# Mutations in a minibinder against an archaeal DUF302 protein

The target is a DUF302 domain-containing protein from Archaea.

Target sequence: MELYYTKETEKPFDEVVEKAQEIAKQKGFGVMAVHDFKAAFAKKNLEFTPYKIVEICKPEFAHKALQEDTNLGLIMPCKINVYQKGDKVIVTGLLTDILKSFSSVELGELPDTVSKLVKEIVDETVKA

Starting binder sequence: GKTLEEKEKEAAELMQELIEEMDENNQLEGLIMTNAMAEFADFLESDEFDENPEVAEAFAEAMLKILKEIRERVRKRKAAS

Backbone model:
């Protein structure tokens, strides 16, 4: 089972983060939070590589999943990680196929549909 | 024990180490790390951290425990390959 989907690019870190958010919105996701670890650790006088987690949620999918099993909130919302590794920027999307393994209730096509959208976000982010 | 600042420094170093060490064979470790980091980031970014030093210490300690368990799993997988 594939848990997350990863691509890389040589485009600048900040540009990649902004593109990821734009494409997620185009696919119907809301951006719920952006966690900036370099800035957070800099407040503590600690150095860290550029690293952001973009939390995204497609509300109708989240609402339906949580109605079927409220414990799915432990692994939601979906996350897009963007971080600098050497001269490359890594873009990783958390896939929802794993939801089939955690729920005893029927989710239908929802996990596969969301995973496809996440892969599209990652692919389009690095190509843009 | 370690001070909060020492725990925060150790967490940053472990995260950086794991970023460099993990690959496509560590997808479960990546999932666990990503979710833990998102929770930790919420507290790092809020004023609640400054006003509640005991909460701050508890989150820093929990993060270190998770990161150390992830590192152990990554090392075991490399030893088995």
């Amino acid at each position: 089972m594939e848990l997350y989907y990863t691509k890389e690019t040589e485009k600048p870190f900040d540009e990649v983060v902004e593109k990821a958010q734009e494409i997620a919105k185009q696919k119907g996701f809301g951006v719920m939070a952006v966690h900036d670890f370099k800035a957070a650790f800099a407040k503590k006088n600690l150095e860290f590589t550029p690293y952001k987690i973009v939390e995204i949620c497609k509300p109708e999918f989240a609402h339906k999943a949580l109605q079927e099993d409220t414990n799915l909130g432990l692994i939601m919302p979906c996350k897009i990680n963007v971080y600098q590794k050497g001269d490359k920027v890594i873009v990783t999307g958390l896939l929802t196929d794993i939801l089939k393994s955690f729920s005893s209730v029927e989710l239908g096509e929802l996990p596969d549909t969301v995973s496809k959208l996440v892969k599209e976000i990652v692919d389009e982010t690095v190509k843009a | 024990g370690k001070t909060l600042e020492e725990k925060e420094k150790e967490a940053a170093e472990l995260m950086q180490e794991l970023i460099e060490e993990m690959d496509e064979n560590n997808q479960l470790e990546g999932l666990i790390m990503t979710n833990a980091m998102a929770e930790f980031a919420d507290f790092l970014e809020s004023d609640e951290f400054d006003e509640n030093p005991e909460v701050a210490e508890a989150f820093a300690e929990a993060m270190l425990k998770i990161l150390k368990e992830i590192r152990e799993r990554v090392r075991k997988r490399k030893a088995a390959s």

All structures and effects described here come from comparing computed models, not from measurement.

## p.Leu28Ala

The mutation p.Leu28Ala leaves the modelled interface essentially unchanged. Binder Leu28 rests against target Leu3, which alanine hardly reaches, so this contact appears dispensable. The starting design remains the baseline.

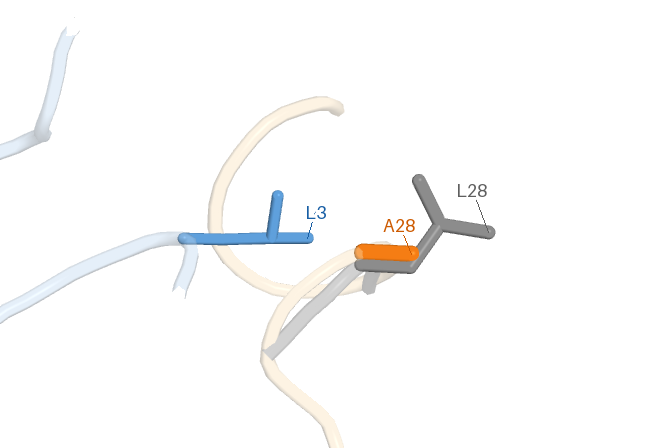
The p.Leu28Ala site beside target Leu3, with the old side chain in gray, the new in orange and the target in blue. Dashes in these pictures mark polar contacts in a single prediction; some don't hold up in repeat predictions, and the text doesn't count them.

## p.Ala38Arg

With p.Ala38Arg, the modelled interaction holds steady. Unlike alanine, arginine lies against target His35 and forms a salt bridge with target Glu55. Binder Asn35 loses its hydrogen bond to target Lys79, possibly offsetting the gain.

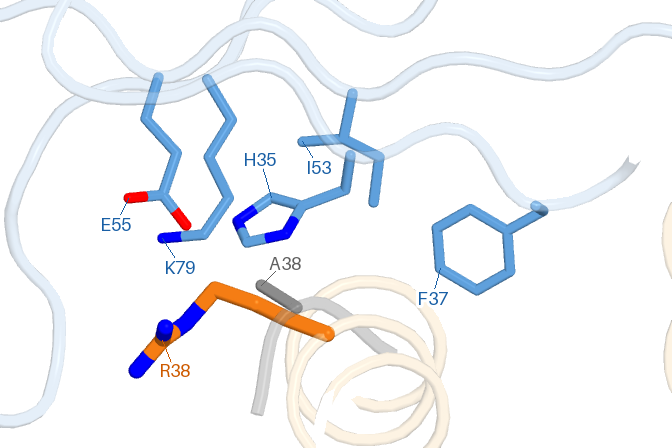
The p.Ala38Arg site among target His35, Phe37, Ile53, Glu55 and Lys79.

## p.Met22Lys + p.Glu45Arg

The modelled interface deteriorates sharply with p.Met22Lys + p.Glu45Arg. In the baseline, binder Met22 grazes target Lys85, and binder Glu45 hydrogen-bonds to the backbone of target Asp36. The variant cannot be placed reliably. Added positive charge near target lysines may be responsible, but neither mutation is isolated.

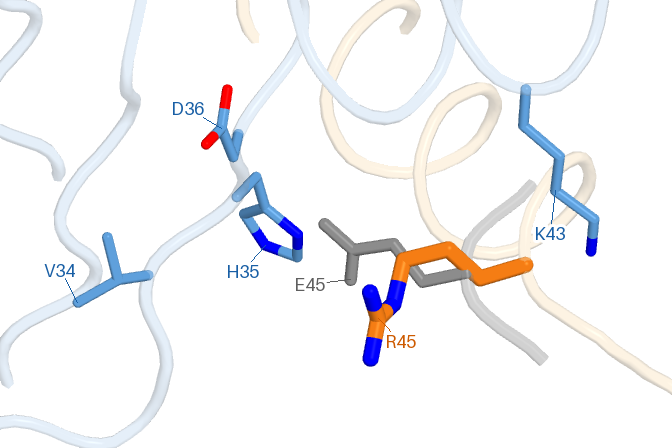
The p.Glu45Arg site with target Val34, His35, Asp36 and Lys43.

## p.Ala12Phe

Introducing p.Ala12Phe makes the modelled interaction much weaker. Ala12, in the binder's first helix, sits against target Phe41, and with phenylalanine no dependable arrangement of the complex emerges. There is probably too little room for a ring.

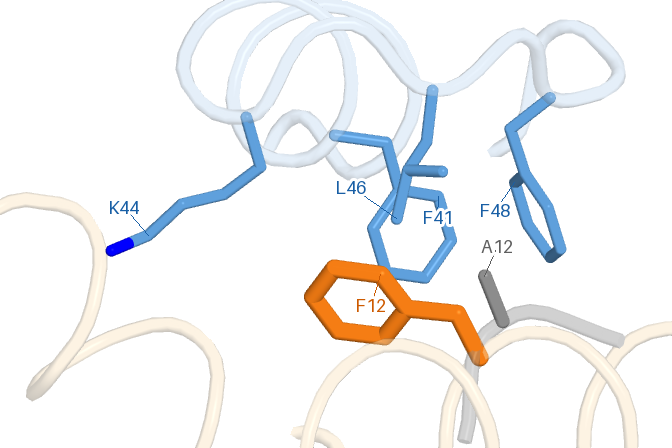
The p.Ala12Phe site with target Phe41, Lys44, Leu46 and Phe48.

## p.Thr3Ser + p.Gly30Phe + p.Lys68Arg

Together, p.Thr3Ser + p.Gly30Phe + p.Lys68Arg make little difference to the modelled interface. Binder Gly30 only skims target Tyr4, whereas phenylalanine covers target Tyr4, Asn81, Tyr83 and Thr92. The other two positions make no lasting target contact. The contacts do not explain why the added packing brings no benefit.

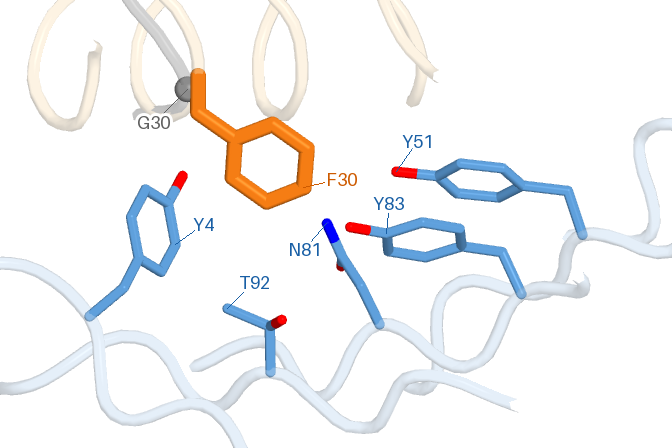
The p.Gly30Phe site with target Tyr4, Tyr51, Asn81, Tyr83 and Thr92.

## p.Lys9Ser + p.Ala38Val + p.Glu45Asp

The modelled interaction is about as strong with p.Lys9Ser + p.Ala38Val + p.Glu45Asp as without. Serine keeps the contact with target Leu46, and valine meets target His35, Ile53 and Lys79 more fully than alanine. Binder position 45 trades its hydrogen bond to target Asp36 for a salt bridge with target Lys43.

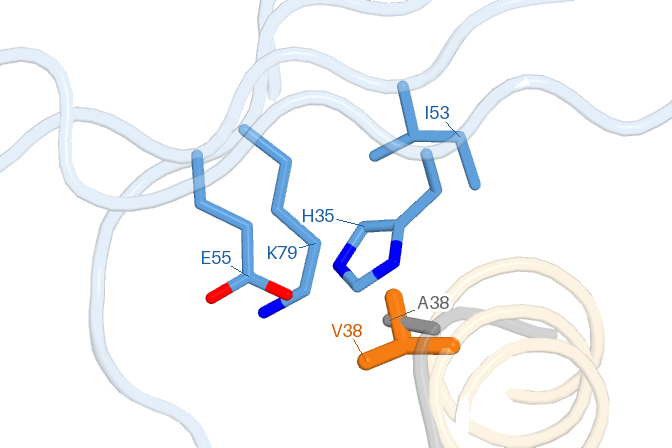
The p.Ala38Val site with target His35, Ile53, Glu55 and Lys79.

## p.Ala38Leu

The modelled interface improves with p.Ala38Leu, and this variant becomes the baseline. From the binder's second helix, leucine settles against target His35, Phe37, Ile53 and Lys79, which alanine scarcely reaches. Neither arginine nor valine engages all of these, so fuller hydrophobic filling probably outweighs the losses, including binder Asn35's hydrogen bond to target Lys79.

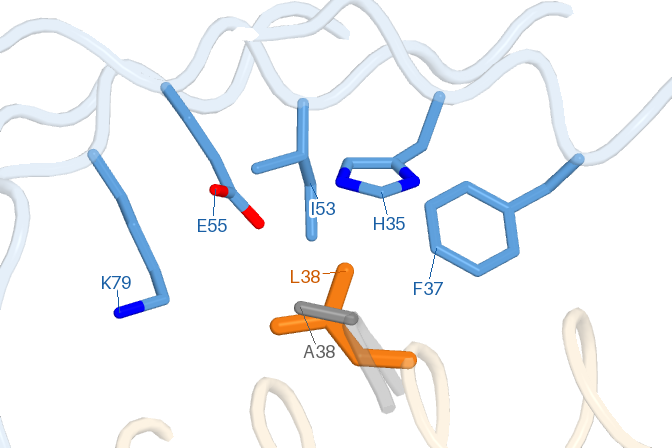
The p.Ala38Leu site among target His35, Phe37, Ile53, Glu55 and Lys79.

## p.Met15Ala + p.Phe40Leu + p.Ala41Glu

Combining p.Met15Ala + p.Phe40Leu + p.Ala41Glu has no clear effect on the modelled interface. Binder position 15 loses target Phe41 but keeps Phe48, binder position 40 still touches target Phe41, and the glutamate adds a hydrogen bond to target His35. Gains and losses may cancel.

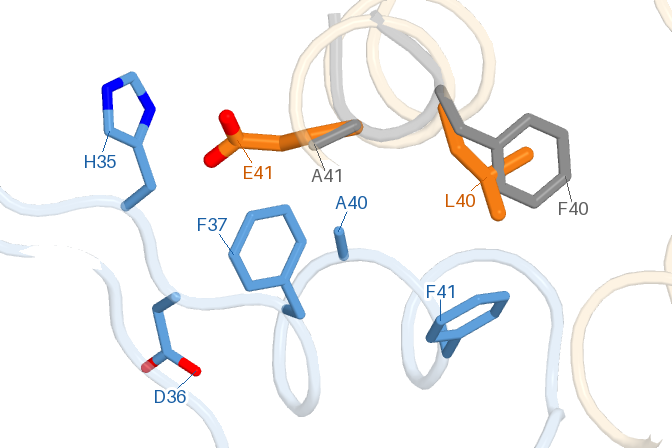
The p.Phe40Leu + p.Ala41Glu sites with target His35, Asp36, Phe37, Ala40 and Phe41.

## p.Met37Phe

With p.Met37Phe, the modelled interaction gets weaker. Binder Met37 lies among target Phe37, Phe48 and Tyr51. The new ring misses Phe48, and binder Leu38 loses contact with target Phe37. A flexible chain seems to fit this aromatic cluster better than a rigid ring.

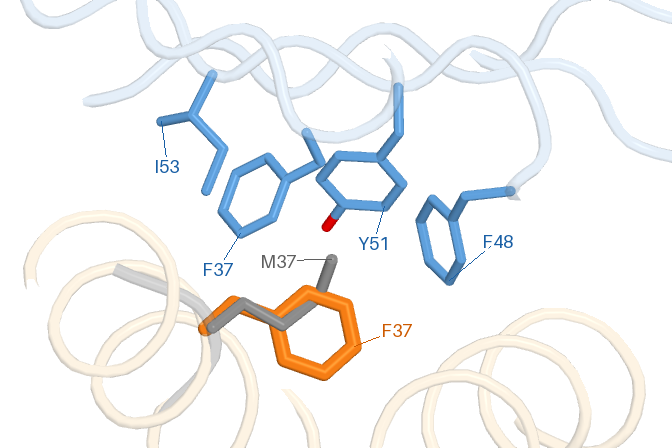
The p.Met37Phe site with target Phe37, Phe48, Tyr51 and Ile53.

## p.Glu20Ile + p.Met22Phe + p.Glu45Ala

Under p.Glu20Ile + p.Met22Phe + p.Glu45Ala, the modelled interface deteriorates. Binder positions 20 and 22 make only glancing contact before and after, while alanine gives up the glutamate's packing against target Ala40. The new hydrophobic groups apparently find little to cover, although no single mutation can be blamed.

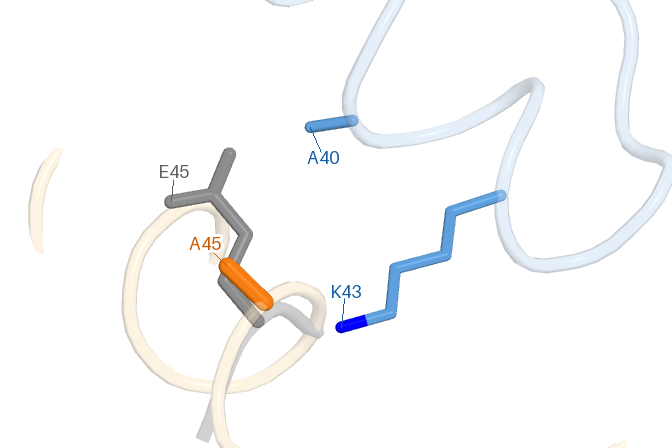
The p.Glu45Ala site with target Ala40 and Lys43.

## p.Gln27Lys + p.Glu45Met

The pair p.Gln27Lys + p.Glu45Met makes the modelled interaction far weaker. Binder Gln27 hydrogen-bonds to the backbone of target Leu3 and Tyr4. Lysine still lies against both, but bonds only to Tyr4, through its own backbone. Methionine preserves contact with target Ala40. Losing the amide, which both donates and accepts hydrogen bonds, may matter, as may losing the acid.

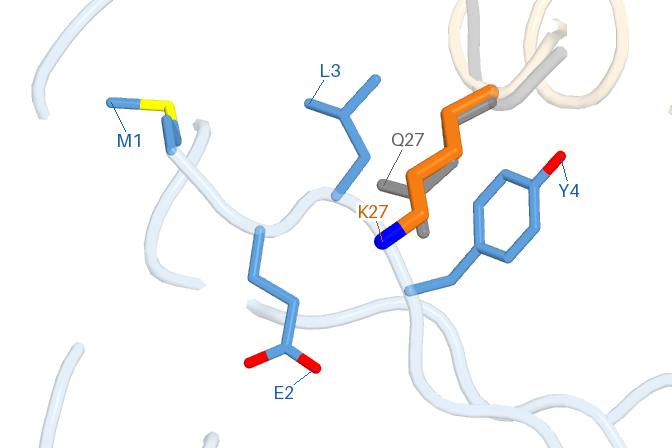
The p.Gln27Lys site with target Met1, Glu2, Leu3 and Tyr4.

## p.Gly30Phe + p.Phe49Tyr

With p.Gly30Phe + p.Phe49Tyr, the modelled interface improves greatly, and both mutations enter the baseline. Binder Phe30 again spans target Tyr4, Asn81, Tyr83 and Thr92, a strand surface that glycine leaves largely uncovered. Binder position 49 has no persistent target contact either way, while binder Glu45 gains a salt bridge with target Lys43. Since Phe30 brings no net gain in its earlier combination, its value may depend on the accompanying residues, such as binder Leu38 or Tyr49.

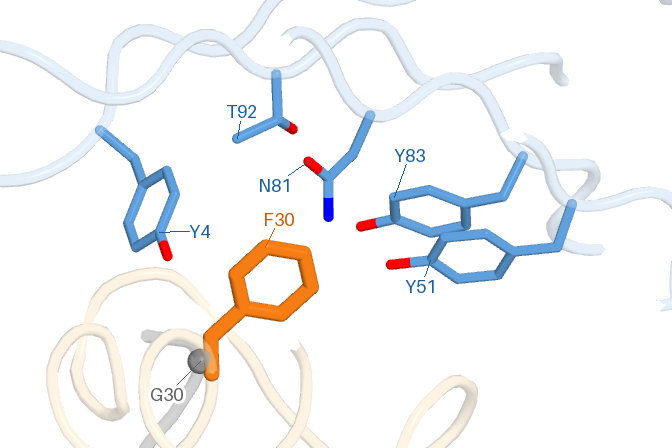
The p.Gly30Phe site with target Tyr4, Tyr51, Asn81, Tyr83 and Thr92.

## p.Glu8Tyr + p.Met33Leu + p.Ile70Val

The modelled interaction gets stronger with p.Glu8Tyr + p.Met33Leu + p.Ile70Val, and all three are carried forward. Tyrosine leans on target Leu46, which the glutamate only brushes. Binder Phe40 and Leu44 also reach that leucine as binder Lys9 leaves it, and binder Tyr49 meets target Lys44. Better burial of Leu46 is a plausible cause, though the other two mutations, which lack stable target contacts, could act indirectly.

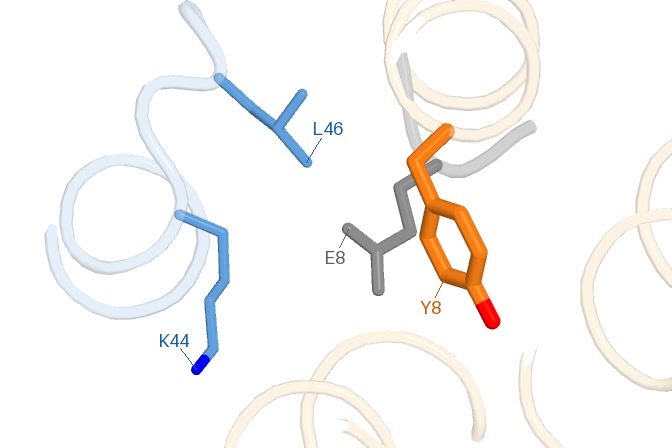
The p.Glu8Tyr site with target Lys44 and Leu46.

## p.Ile19His + p.Leu31Trp + p.Leu38Thr

In the variant p.Ile19His + p.Leu31Trp + p.Leu38Thr, the modelled interface deteriorates severely. Histidine gains a hydrogen bond to target Tyr51 but loses Phe48, tryptophan contacts target Ile75 and Leu94 instead of Tyr4, and threonine loses target Phe37. Polar groups may suit this aromatic surface poorly, but the bulky tryptophan could also contribute.

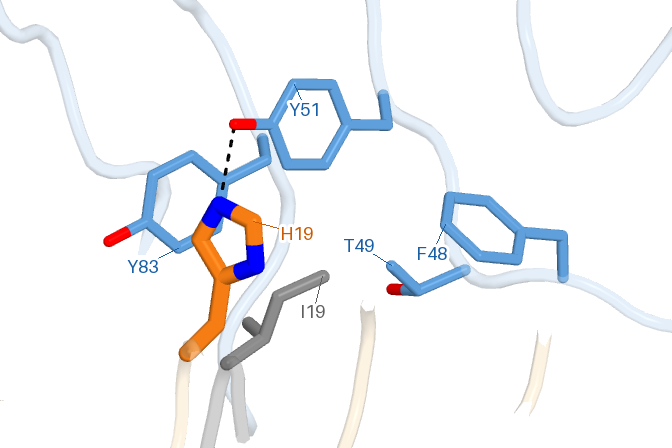
The p.Ile19His site with target Phe48, Thr49, Tyr51 and Tyr83.

## p.Ala12Pro + p.Met37Tyr

A much weaker modelled interaction follows p.Ala12Pro + p.Met37Tyr. The original alanine touches target Phe41 and the methionine target Phe37, Phe48 and Tyr51, but the variant's placement is too uncertain to assign contacts. Proline may distort the first helix, and tyrosine may fit as awkwardly as phenylalanine.

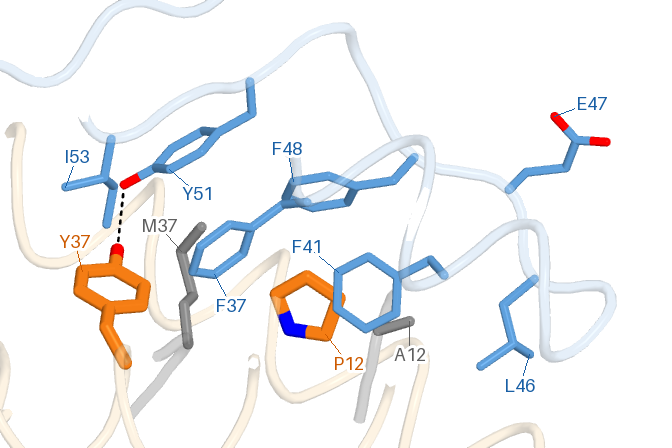
The p.Ala12Pro + p.Met37Tyr sites with target Phe37, Phe41, Leu46, Phe48 and Tyr51.

## p.Met15Ser + p.Leu44Pro

The modelled interface deteriorates greatly with p.Met15Ser + p.Leu44Pro. Both binder positions lose target Phe41, and binder positions 8, 40 and 44 all lose target Leu46. Uncovering this hydrophobic patch is a likely cause, perhaps compounded by proline disturbing the second helix.

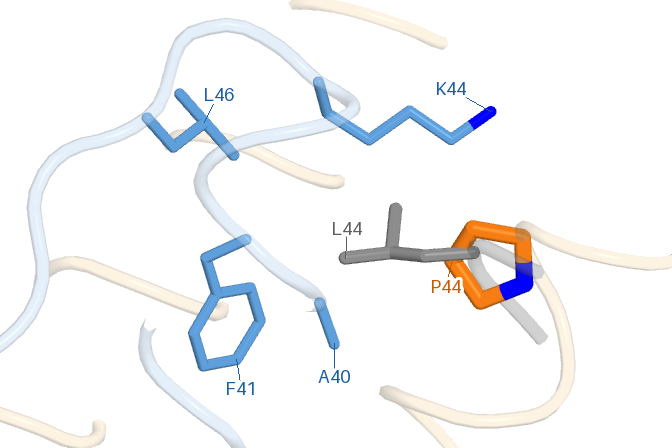
The p.Leu44Pro site with target Ala40, Phe41, Lys44 and Leu46.

## p.Phe30Ser + p.Glu45Met

After p.Phe30Ser + p.Glu45Met, the modelled interaction is weaker. Serine retains only target Tyr4 among the ring's partners, while methionine keeps target Ala40 but cannot form the salt bridge with Lys43. Either loss could account for the decline.

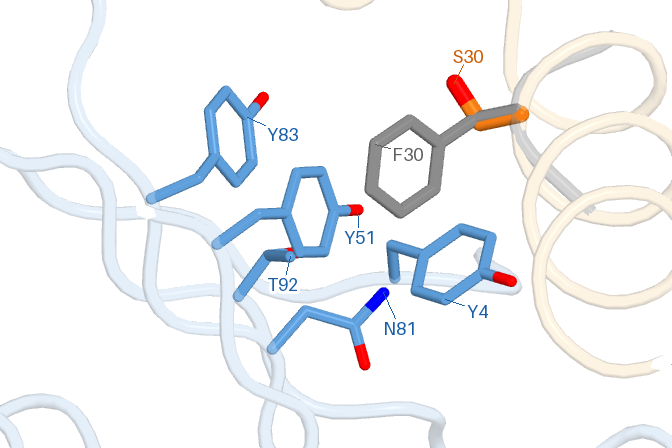
The p.Phe30Ser site with target Tyr4, Tyr51, Asn81, Tyr83 and Thr92.

## p.Tyr8Ile + p.Ile19Leu + p.Leu28Lys

The set p.Tyr8Ile + p.Ile19Leu + p.Leu28Lys leaves the modelled interface much as it is, and the baseline stands. Isoleucine still covers target Leu46, leucine keeps target Phe48, Tyr51 and Tyr83, and binder position 28 stays peripheral. Hydrophobic character seems to matter more than exact identity at binder positions 8 and 19.

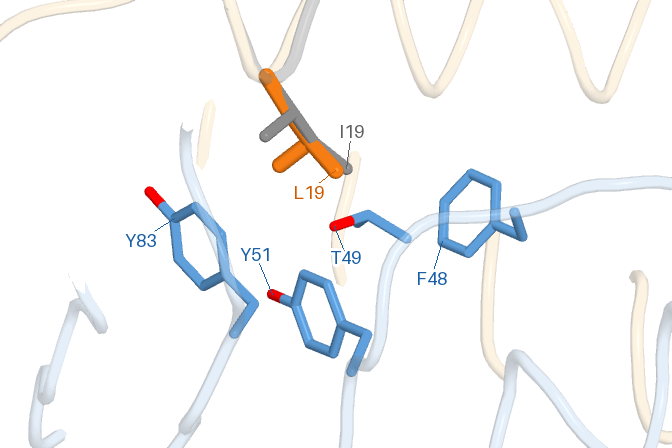
The p.Ile19Leu site with target Phe48, Thr49, Tyr51 and Tyr83.

## The accumulated mutations

The best design carries p.Glu8Tyr + p.Gly30Phe + p.Met33Leu + p.Ala38Leu + p.Phe49Tyr + p.Ile70Val. Its interface is confidently modelled and greatly improved over the start.

Final binder sequence: GKTLEEKYKEAAELMQELIEEMDENNQLEFLILTNAMLEFADFLESDEYDENPEVAEAFAEAMLKILKEVRERVRKRKAAS

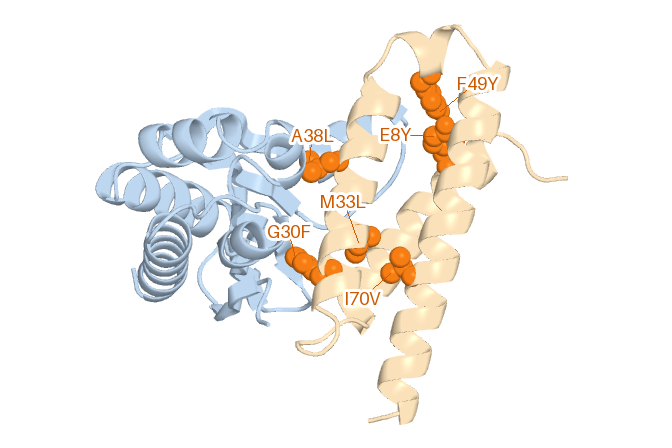
The final complex, with the target in pale blue, the binder in pale orange and side chains that differ from the start as orange spheres.

The predictions favor a binder whose first two helices cover the target's hydrophobic surface with well-fitted side chains. On the first, this means a hydrophobic residue at position 8 against target Leu46, a small one at 12 against target Phe41, and isoleucine or leucine at 19 against target Phe48, Tyr51 and Tyr83. On the second, it means flexible methionine at 37 and leucine at 38 around target Phe37, and leucine at 44 over target Phe41 and Leu46. In this setting, phenylalanine is favored at 30, over the target's strands.

Among polar residues, the predictions favor keeping binder Gln27 for the backbone of target Leu3 and Tyr4, and an acid at binder position 45 near target Lys43, although neither is tested alone. They disfavor aromatic rings at binder positions 12 and 37. On the less direct evidence of combined mutations, they also disfavor proline in the contacting helices, histidine at 19 with tryptophan at 31 and threonine at 38, and positive charge at 22, 27 and 45.